Mutations in a minibinder against a KEOPS complex subunit

The starting design is a 73-residue minibinder modelled against a KEOPS complex subunit from Methanomassiliicoccales. It sits with its first strand paired along the target's N-terminal strand, while its two helices cover a largely hydrophobic face of a neighbouring target helix. All structures and changes in binding described here are computed, and none is measured.

Target sequence: MQASCLLELDMGSEERARTINRSLEMDNGDHARSWVEGPVLKVDCKAEGLMSLLRTIEDLMACLKVAEEITDVED

Starting design: SKAHAPVIVLAARLGMRVAEMRYGDHVAPERDAEIVDGVVTVEMEFNDGSVETRSYTEETFEAALAELEAAEQ

Folding the sequences together gives this model.
Amino acid sequence: MQASCLLELDMGSEERARTINRSLEMDNGDHARSWVEGPVLKVDCKAEGLMSLLRTIEDLMACLKVAEEITDVED
Amino acid sequence: SKAHAPVIVLAARLGMRVAEMRYGDHVAPERDAEIVDGVVTVEMEFNDGSVETRSYTEETFEAALAELEAAEQ
């Protein structure tokens, strides 16, 4: 059974959101798509069932933490 | 509810908000979660309009995941 969710994370500024999104796009696969609306990062995740969706979200978290670390160092 | 709480809990742990969730052809409404002292509290709205608050420790979250995995087998 297909499962999907739309996640939102306020990055505090449009510049930071765009920078984070560019980093995520390098790691996005067939299971996630990300974009920016103002200062908010949006991620649409899809999977075959809720357990797979949870794993996709966990992978996204790992990628997001790396992207944030890189972005914060480059300030 | 068997479907939605673990996703909301995980998103809350990440500092994210779940704006929309779909499971099959169902669309779940937006849900809020709160973290206090490592316990994630979720407000669950039922079809009759009633609201129930559920709280998840790390242990009970793992139990909920096990139940979800079994249901999807």

Along the paired strands, binder R17 makes a backbone hydrogen bond and a salt bridge with target E8. The backbones of binder A19 and E20 bond to target L6, and that of binder R22 to target S4. Binder M21 lies against target C5, and binder Y23 against target M1, A3 and L50. In the preceding loop, binder M16 reaches target L7, L9 and L60. The binder's first helix sets P6, V7, L10 and L14 against target L53, L54, I57 and M61. Its second helix brings L68, E69 and E72 to the start of the target helix, around L50 and M51.

Trial 1 is V7M/G15E, which the prediction classes as strongly affinity-reducing. Binder V7 originally rests against target L53 and L54, and loop residue G15 grazes target L9. The variant cannot be placed reliably, so its contacts are unknown. Methionine may be too long for the space between the helices, or glutamate may suit the loop poorly. The starting sequence remains the working design.

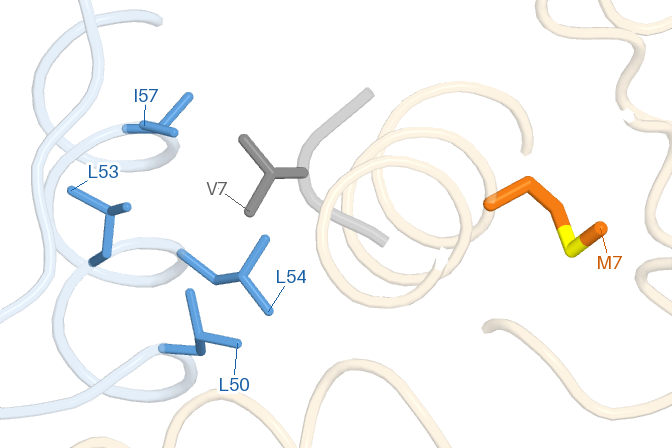
V7M, overlaid on the earlier pose near target L50, L53, L54 and I57, with the old side chain gray, the new one orange and target residues blue. Here and below, any dashes link polar atoms that lie close in one sampled model; the text counts only contacts that most of the models share.

Trial 2 is H4F/L65V, and the computed verdict is that it stabilizes binding. In the binder's first helix, H4 has no lasting contact, whereas F4 meets target L50. In the second helix, L65 only brushes target M51 and L54, whereas V65 settles against both. Binder V7 also gains target C5. Fuller coverage of the hydrophobic helix plausibly explains the gain, though neither mutation is tested alone. Both are carried forward.

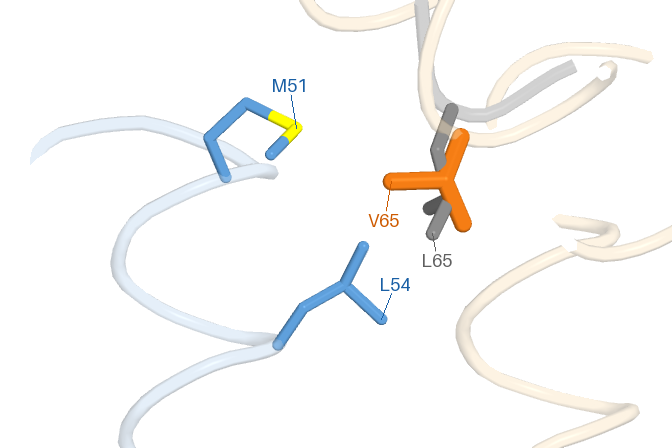
L65V beside target M51 and L54.

Trial 3, P29N/A70E, seems to help predicted binding. Binder position 29, in the second strand, and position 70, in the second helix, make no steady contact before or after, and binder V7 loses target C5. The contacts do not explain the improvement. Both mutations join the working design.

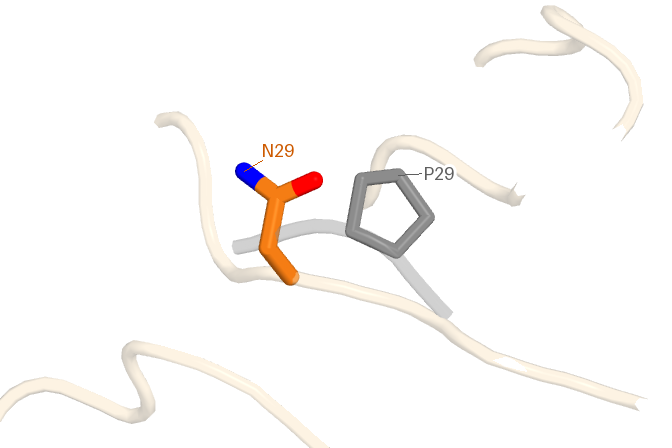
P29N, with no target residue near enough to draw.

Trial 4 changes the binder by E72R, and what follows is impaired binding in the model. Binder E72 lies against target G49, L50 and M51 and hydrogen-bonds to the backbone of the last two. Arginine loses these contacts and puts its positive charge near target R55. The exposed backbone NH groups at the start of a helix suit a carboxylate, so the swap probably trades a good helix cap for repulsion. E72 stays.

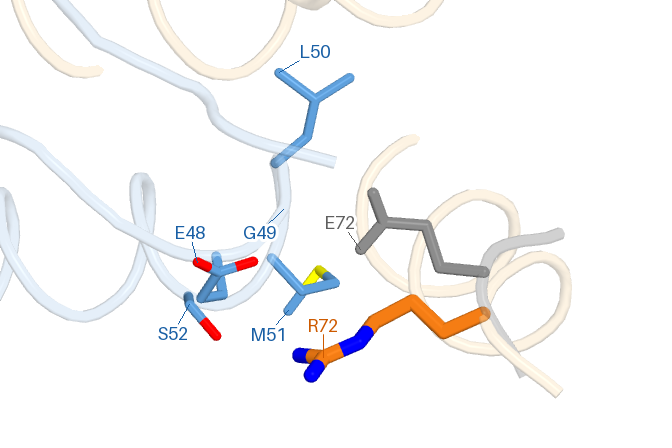
E72R beside target E48, G49, L50, M51 and S52.

Trial 5 compares L14T with the working design, and predicted binding is about equivalent. Threonine keeps the contact that leucine makes from the binder's first helix to target M61, although binder M16 loses a contact with target E8. A smaller, more polar side chain apparently suffices here. The working design keeps L14.

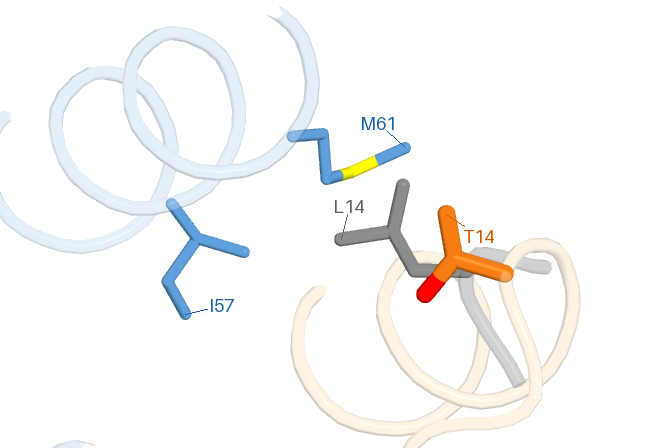
L14T beside target I57 and M61.

Trial 6 is I8F, classed by the prediction as strongly affinity-enhancing. Neither side chain at this position in the binder's first helix touches the target steadily. Next door, binder V7 gains target C5 and loses target L53. The ring might adjust how the helix sits within the binder, but the contacts do not account for so large a gain. F8 is carried forward.

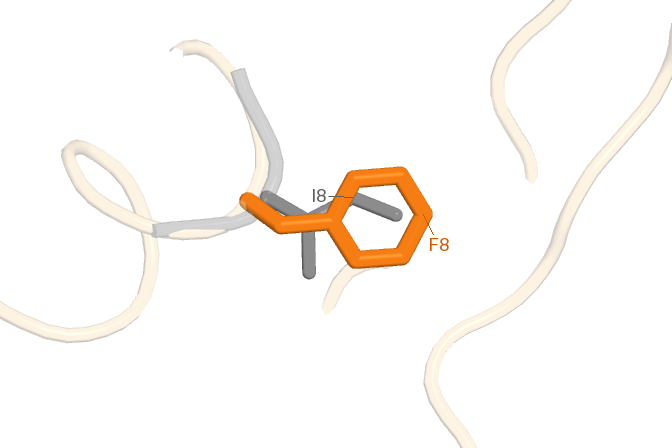
I8F, with no target residue within drawing range.

Trial 7 is L14Y, and the computed verdict is roughly neutral for binding. Binder L14 now touches target L60 and M61, while tyrosine touches only M61. The contact with target C5 made by binder M21 passes to binder V18. Taken with the threonine result, this suggests that position 14 tolerates a range of sizes and some polarity. The mutation is not kept.

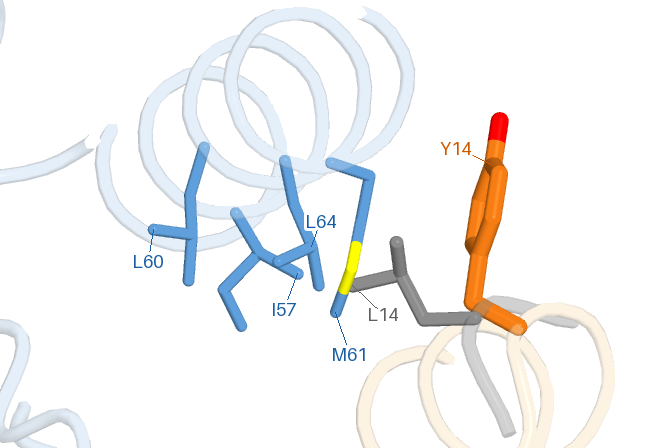
L14Y beside target I57, L60, M61 and L64.

Trial 8, R17W/L68V, seems to hurt predicted binding severely. No dependable pose emerges for the variant. Tryptophan cannot form the salt bridge from binder R17 to target E8, and valine has less reach than binder L68 toward target L50 and M51. Either change, or the bulk of the indole ring, could be responsible. Both are discarded.

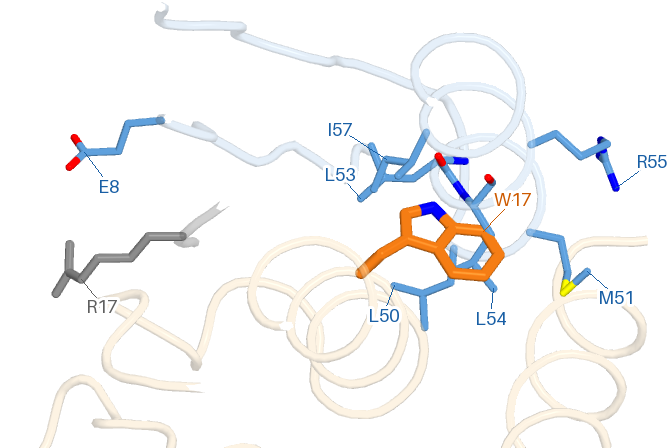
R17W, overlaid on the earlier pose, with target E8, L50, M51 and L54 among the residues drawn.

Trial 9 changes the binder by G15K, with no net effect expected on binding. Glycine in this loop only skims target L9, and lysine only skims target E8 and L9, forming no salt bridge. The loop therefore does not appear to require glycine, but lysine brings no evident benefit, and G15 stays.

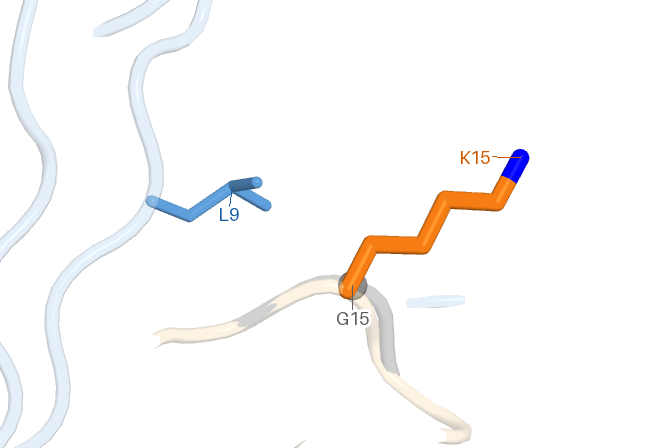
G15K beside target L9.

Trial 10 compares M16F/V65I with the working design, and modelled binding is weaker. Binder F16 keeps the methionine's contacts with target L7, E8 and L9 and adds target V43, L60 and L64. Binder I65 touches target M51 as valine does. Meanwhile, binder V7 exchanges target C5 for L53, and binder V18 loses target L7. The rigid ring may gain its contacts at its neighbours' expense, though the isoleucine could also contribute. Neither is kept.

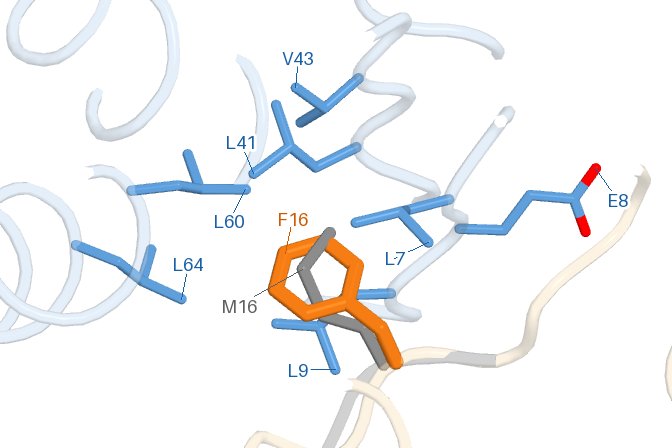
M16F among target L7, E8, L9, L41, V43, L60 and L64.

Trial 11 is R17K/L68F, and its predicted class is affinity-reducing. Binder K17 retains the backbone hydrogen bond to target E8 but loses the salt bridge. Binder F68 meets target L50 and M51, just as leucine does. The cost could come from the missing charge pair or from a poorer fit of the ring, and this trial cannot separate them. The working design is unchanged.

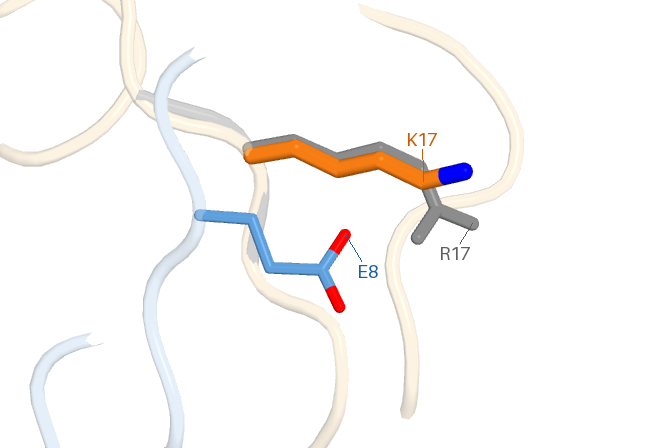
R17K beside target E8.

Trial 12 is V18F/R22E, and the computed verdict is that it greatly destabilizes binding. Both positions lie in the binder's pairing strand, where V18 touches target L7 and R22 bonds to the backbone of target S4. The variant's placement is too uncertain to give contacts. A bulky ring or a reversed charge might disturb the strand pairing. Both mutations are dropped.

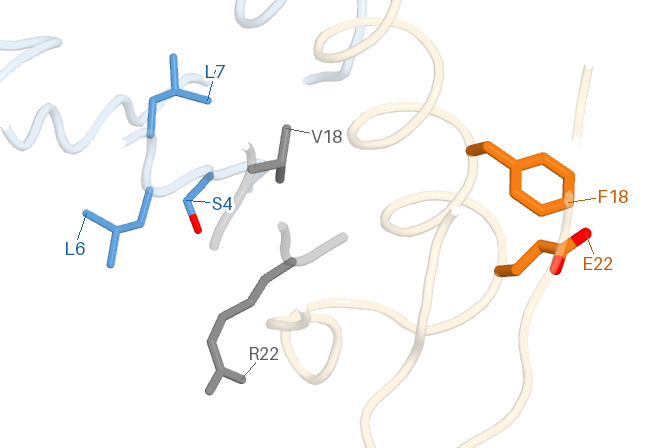
R22E and V18F, overlaid on the earlier pose near target S4, L6 and L7.

Trial 13, L10K/E72Q, appears to hurt binding in the model. Binder L10 spans target L54, I57, E58 and M61. Lysine gains a salt bridge to E58 but gives up L54 and M61. Binder Q72 loses the glutamate's hydrogen bonds to the backbone of target L50 and M51 and hardly reaches either residue. The new salt bridge apparently cannot offset the combined loss of hydrophobic contact and helix cap. L10 and E72 stay.

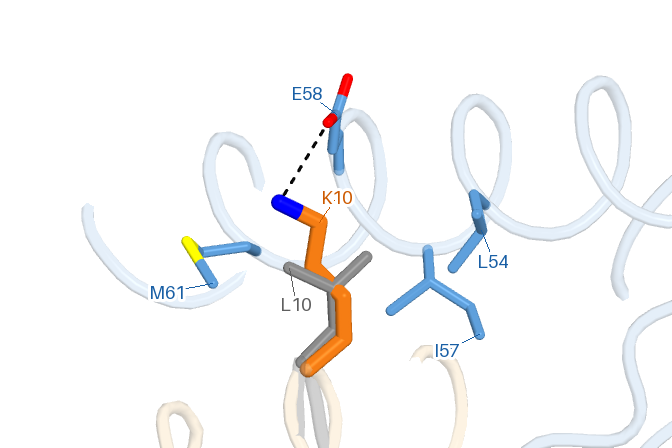
L10K beside target L54, I57, E58 and M61.

Trial 14 changes the binder by R17K/Y23H, and the predicted result is little net effect on binding. Binder H23 covers target M1, A3 and L50 as tyrosine does, while K17 again keeps the backbone bond to target E8 without the salt bridge. Unless histidine compensates, that bridge seems dispensable, which makes L68F the likelier cause of the loss in trial 11. The pair is not adopted.

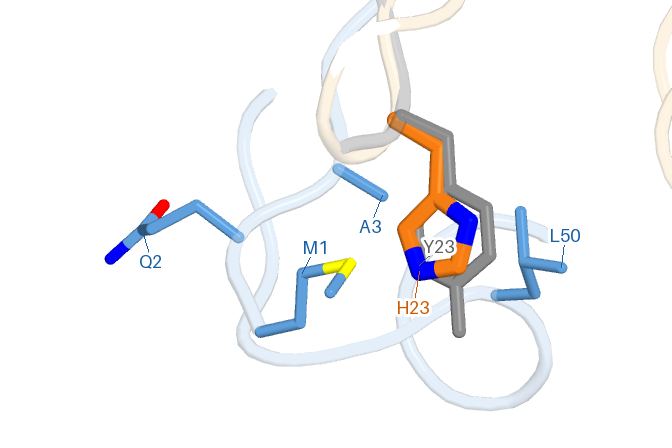
Y23H beside target M1, Q2, A3 and L50.

Trial 15 sets E69D against the working design, and computed binding is about the same. Both acids touch target M51 from the binder's second helix, so the extra length of glutamate seems unnecessary for this contact. E69 is retained.

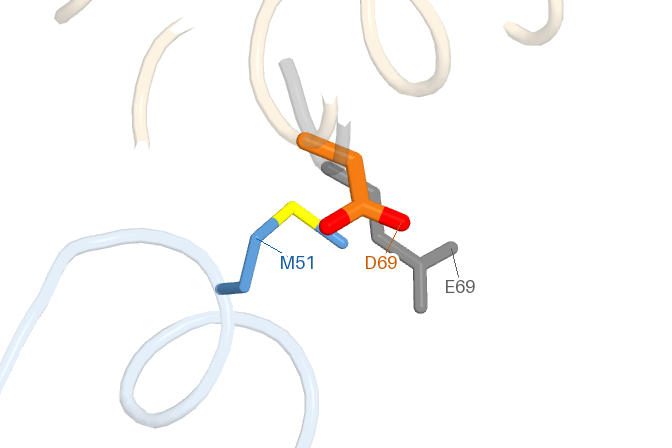
E69D beside target M51.

Trial 16 is P6F/V65F, which the model classes as affinity-reducing. Binder F6 touches target L54 as proline does, and F65 extends the valine's contact with target M51 to L54 and E58. Binder A3 gains target L50, but binder E72 loses its hydrogen bonds to the backbone of target L50 and M51. The added bulk around target L54 may push the second helix out of its capping position. Neither mutation is kept.

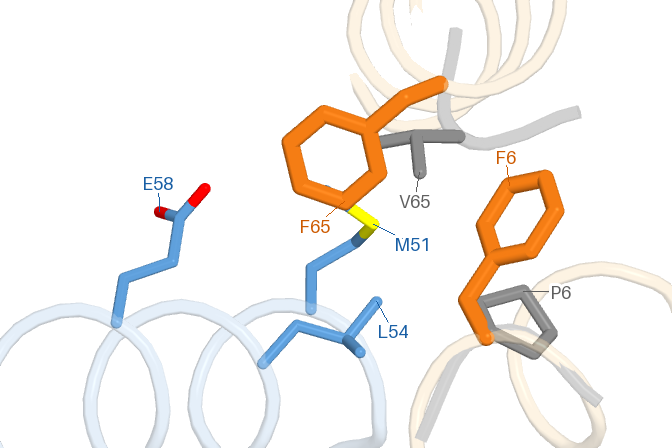
V65F and P6F beside target M51, L54 and E58.

Trial 17 is G15H/V18M, and the predicted verdict is destabilizing for binding. The binder takes a different pose. Its position 15 moves from the edge of target L9 to target L54, and position 18 leaves target L7 for L50, M51 and L54. These new contacts reflect a relocated binder, and they need not mean a better local fit. Both variants that enlarge V18 fare worse, hinting at limited room, although each carries another mutation. The working design stands.

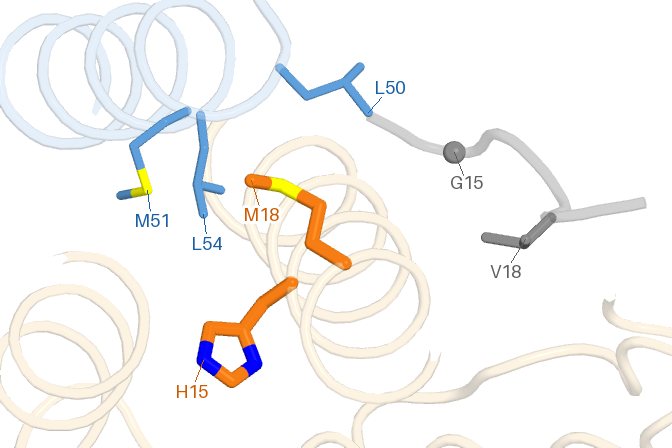
V18M and G15H near target L50, M51 and L54, with the old binder overlaid on the new pose.

Trial 18, P6A/E20L, seems to hurt predicted binding. Binder A6 still touches target L54, and L20 keeps the backbone bond to target L6. However, binder V7 and M21 both shift from target C5 to L53, and binder E72 loses its bond to the backbone of target L50. A small change in seating may explain the loss, but it cannot be assigned to either mutation. Both are dropped.

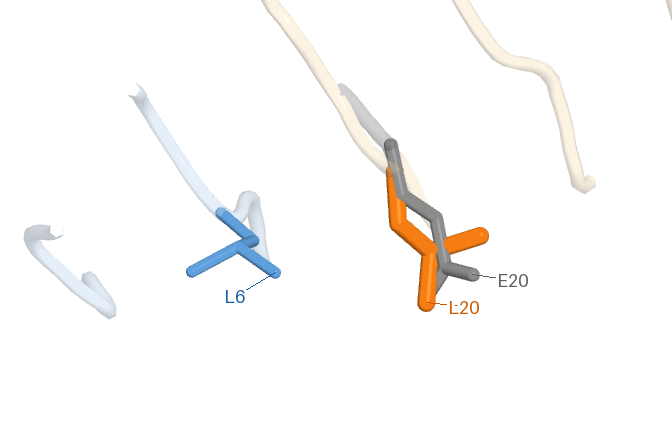
E20L beside target L6.

The best design overall is the one from trial 6, which carries H4F/I8F/P29N/L65V/A70E. It is predicted to bind far better than the starting design, and its interface is modelled with confidence.

Final design: SKAFAPVFVLAARLGMRVAEMRYGDHVANERDAEIVDGVVTVEMEFNDGSVETRSYTEETFEAAVAELEEAEQ

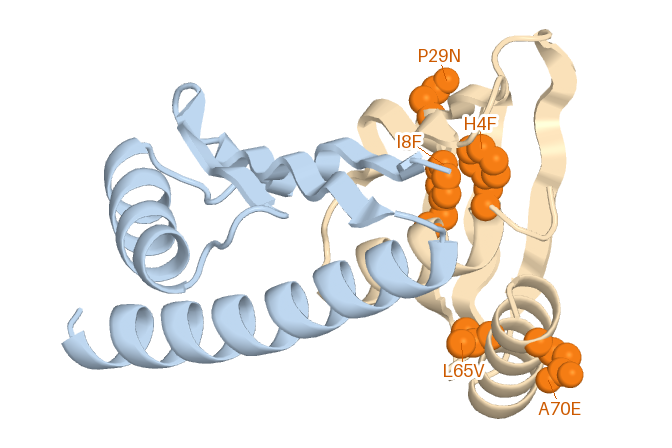
The final complex, with the target pale blue, the binder pale orange and the side chains that differ from the start as orange spheres.

Against this target, the predictions favor a binder strand whose backbone, at positions 17, 19, 20 and 22, pairs with target S4, L6 and E8. Alongside it they favor flexible M16 and compact V18 near target L7. For the target helix they favor modest nonpolar side chains at binder P6, V7, L10, V65 and L68, with glutamate at 72 capping the backbone at target L50 and M51. Of these, only the preference for glutamate rests on a single mutation, and the others are inferred from contacts and paired changes. The predictions also favor F8, F4 together with V65, and N29 together with E70, although positions 4, 8, 29 and 70 have no steady target contact in the final model.

Binder positions 14 and 69 appear tolerant, as do 15 for lysine and 17 and 23 for lysine and histidine together. The predictions argue against arginine at 72 near target R55, against trading hydrophobic contact and the cap for a salt bridge, and against adding bulk where side chains already meet the target's hydrophobic surface, position 14 excepted. Larger residues there can touch more of the target and still lower predicted binding.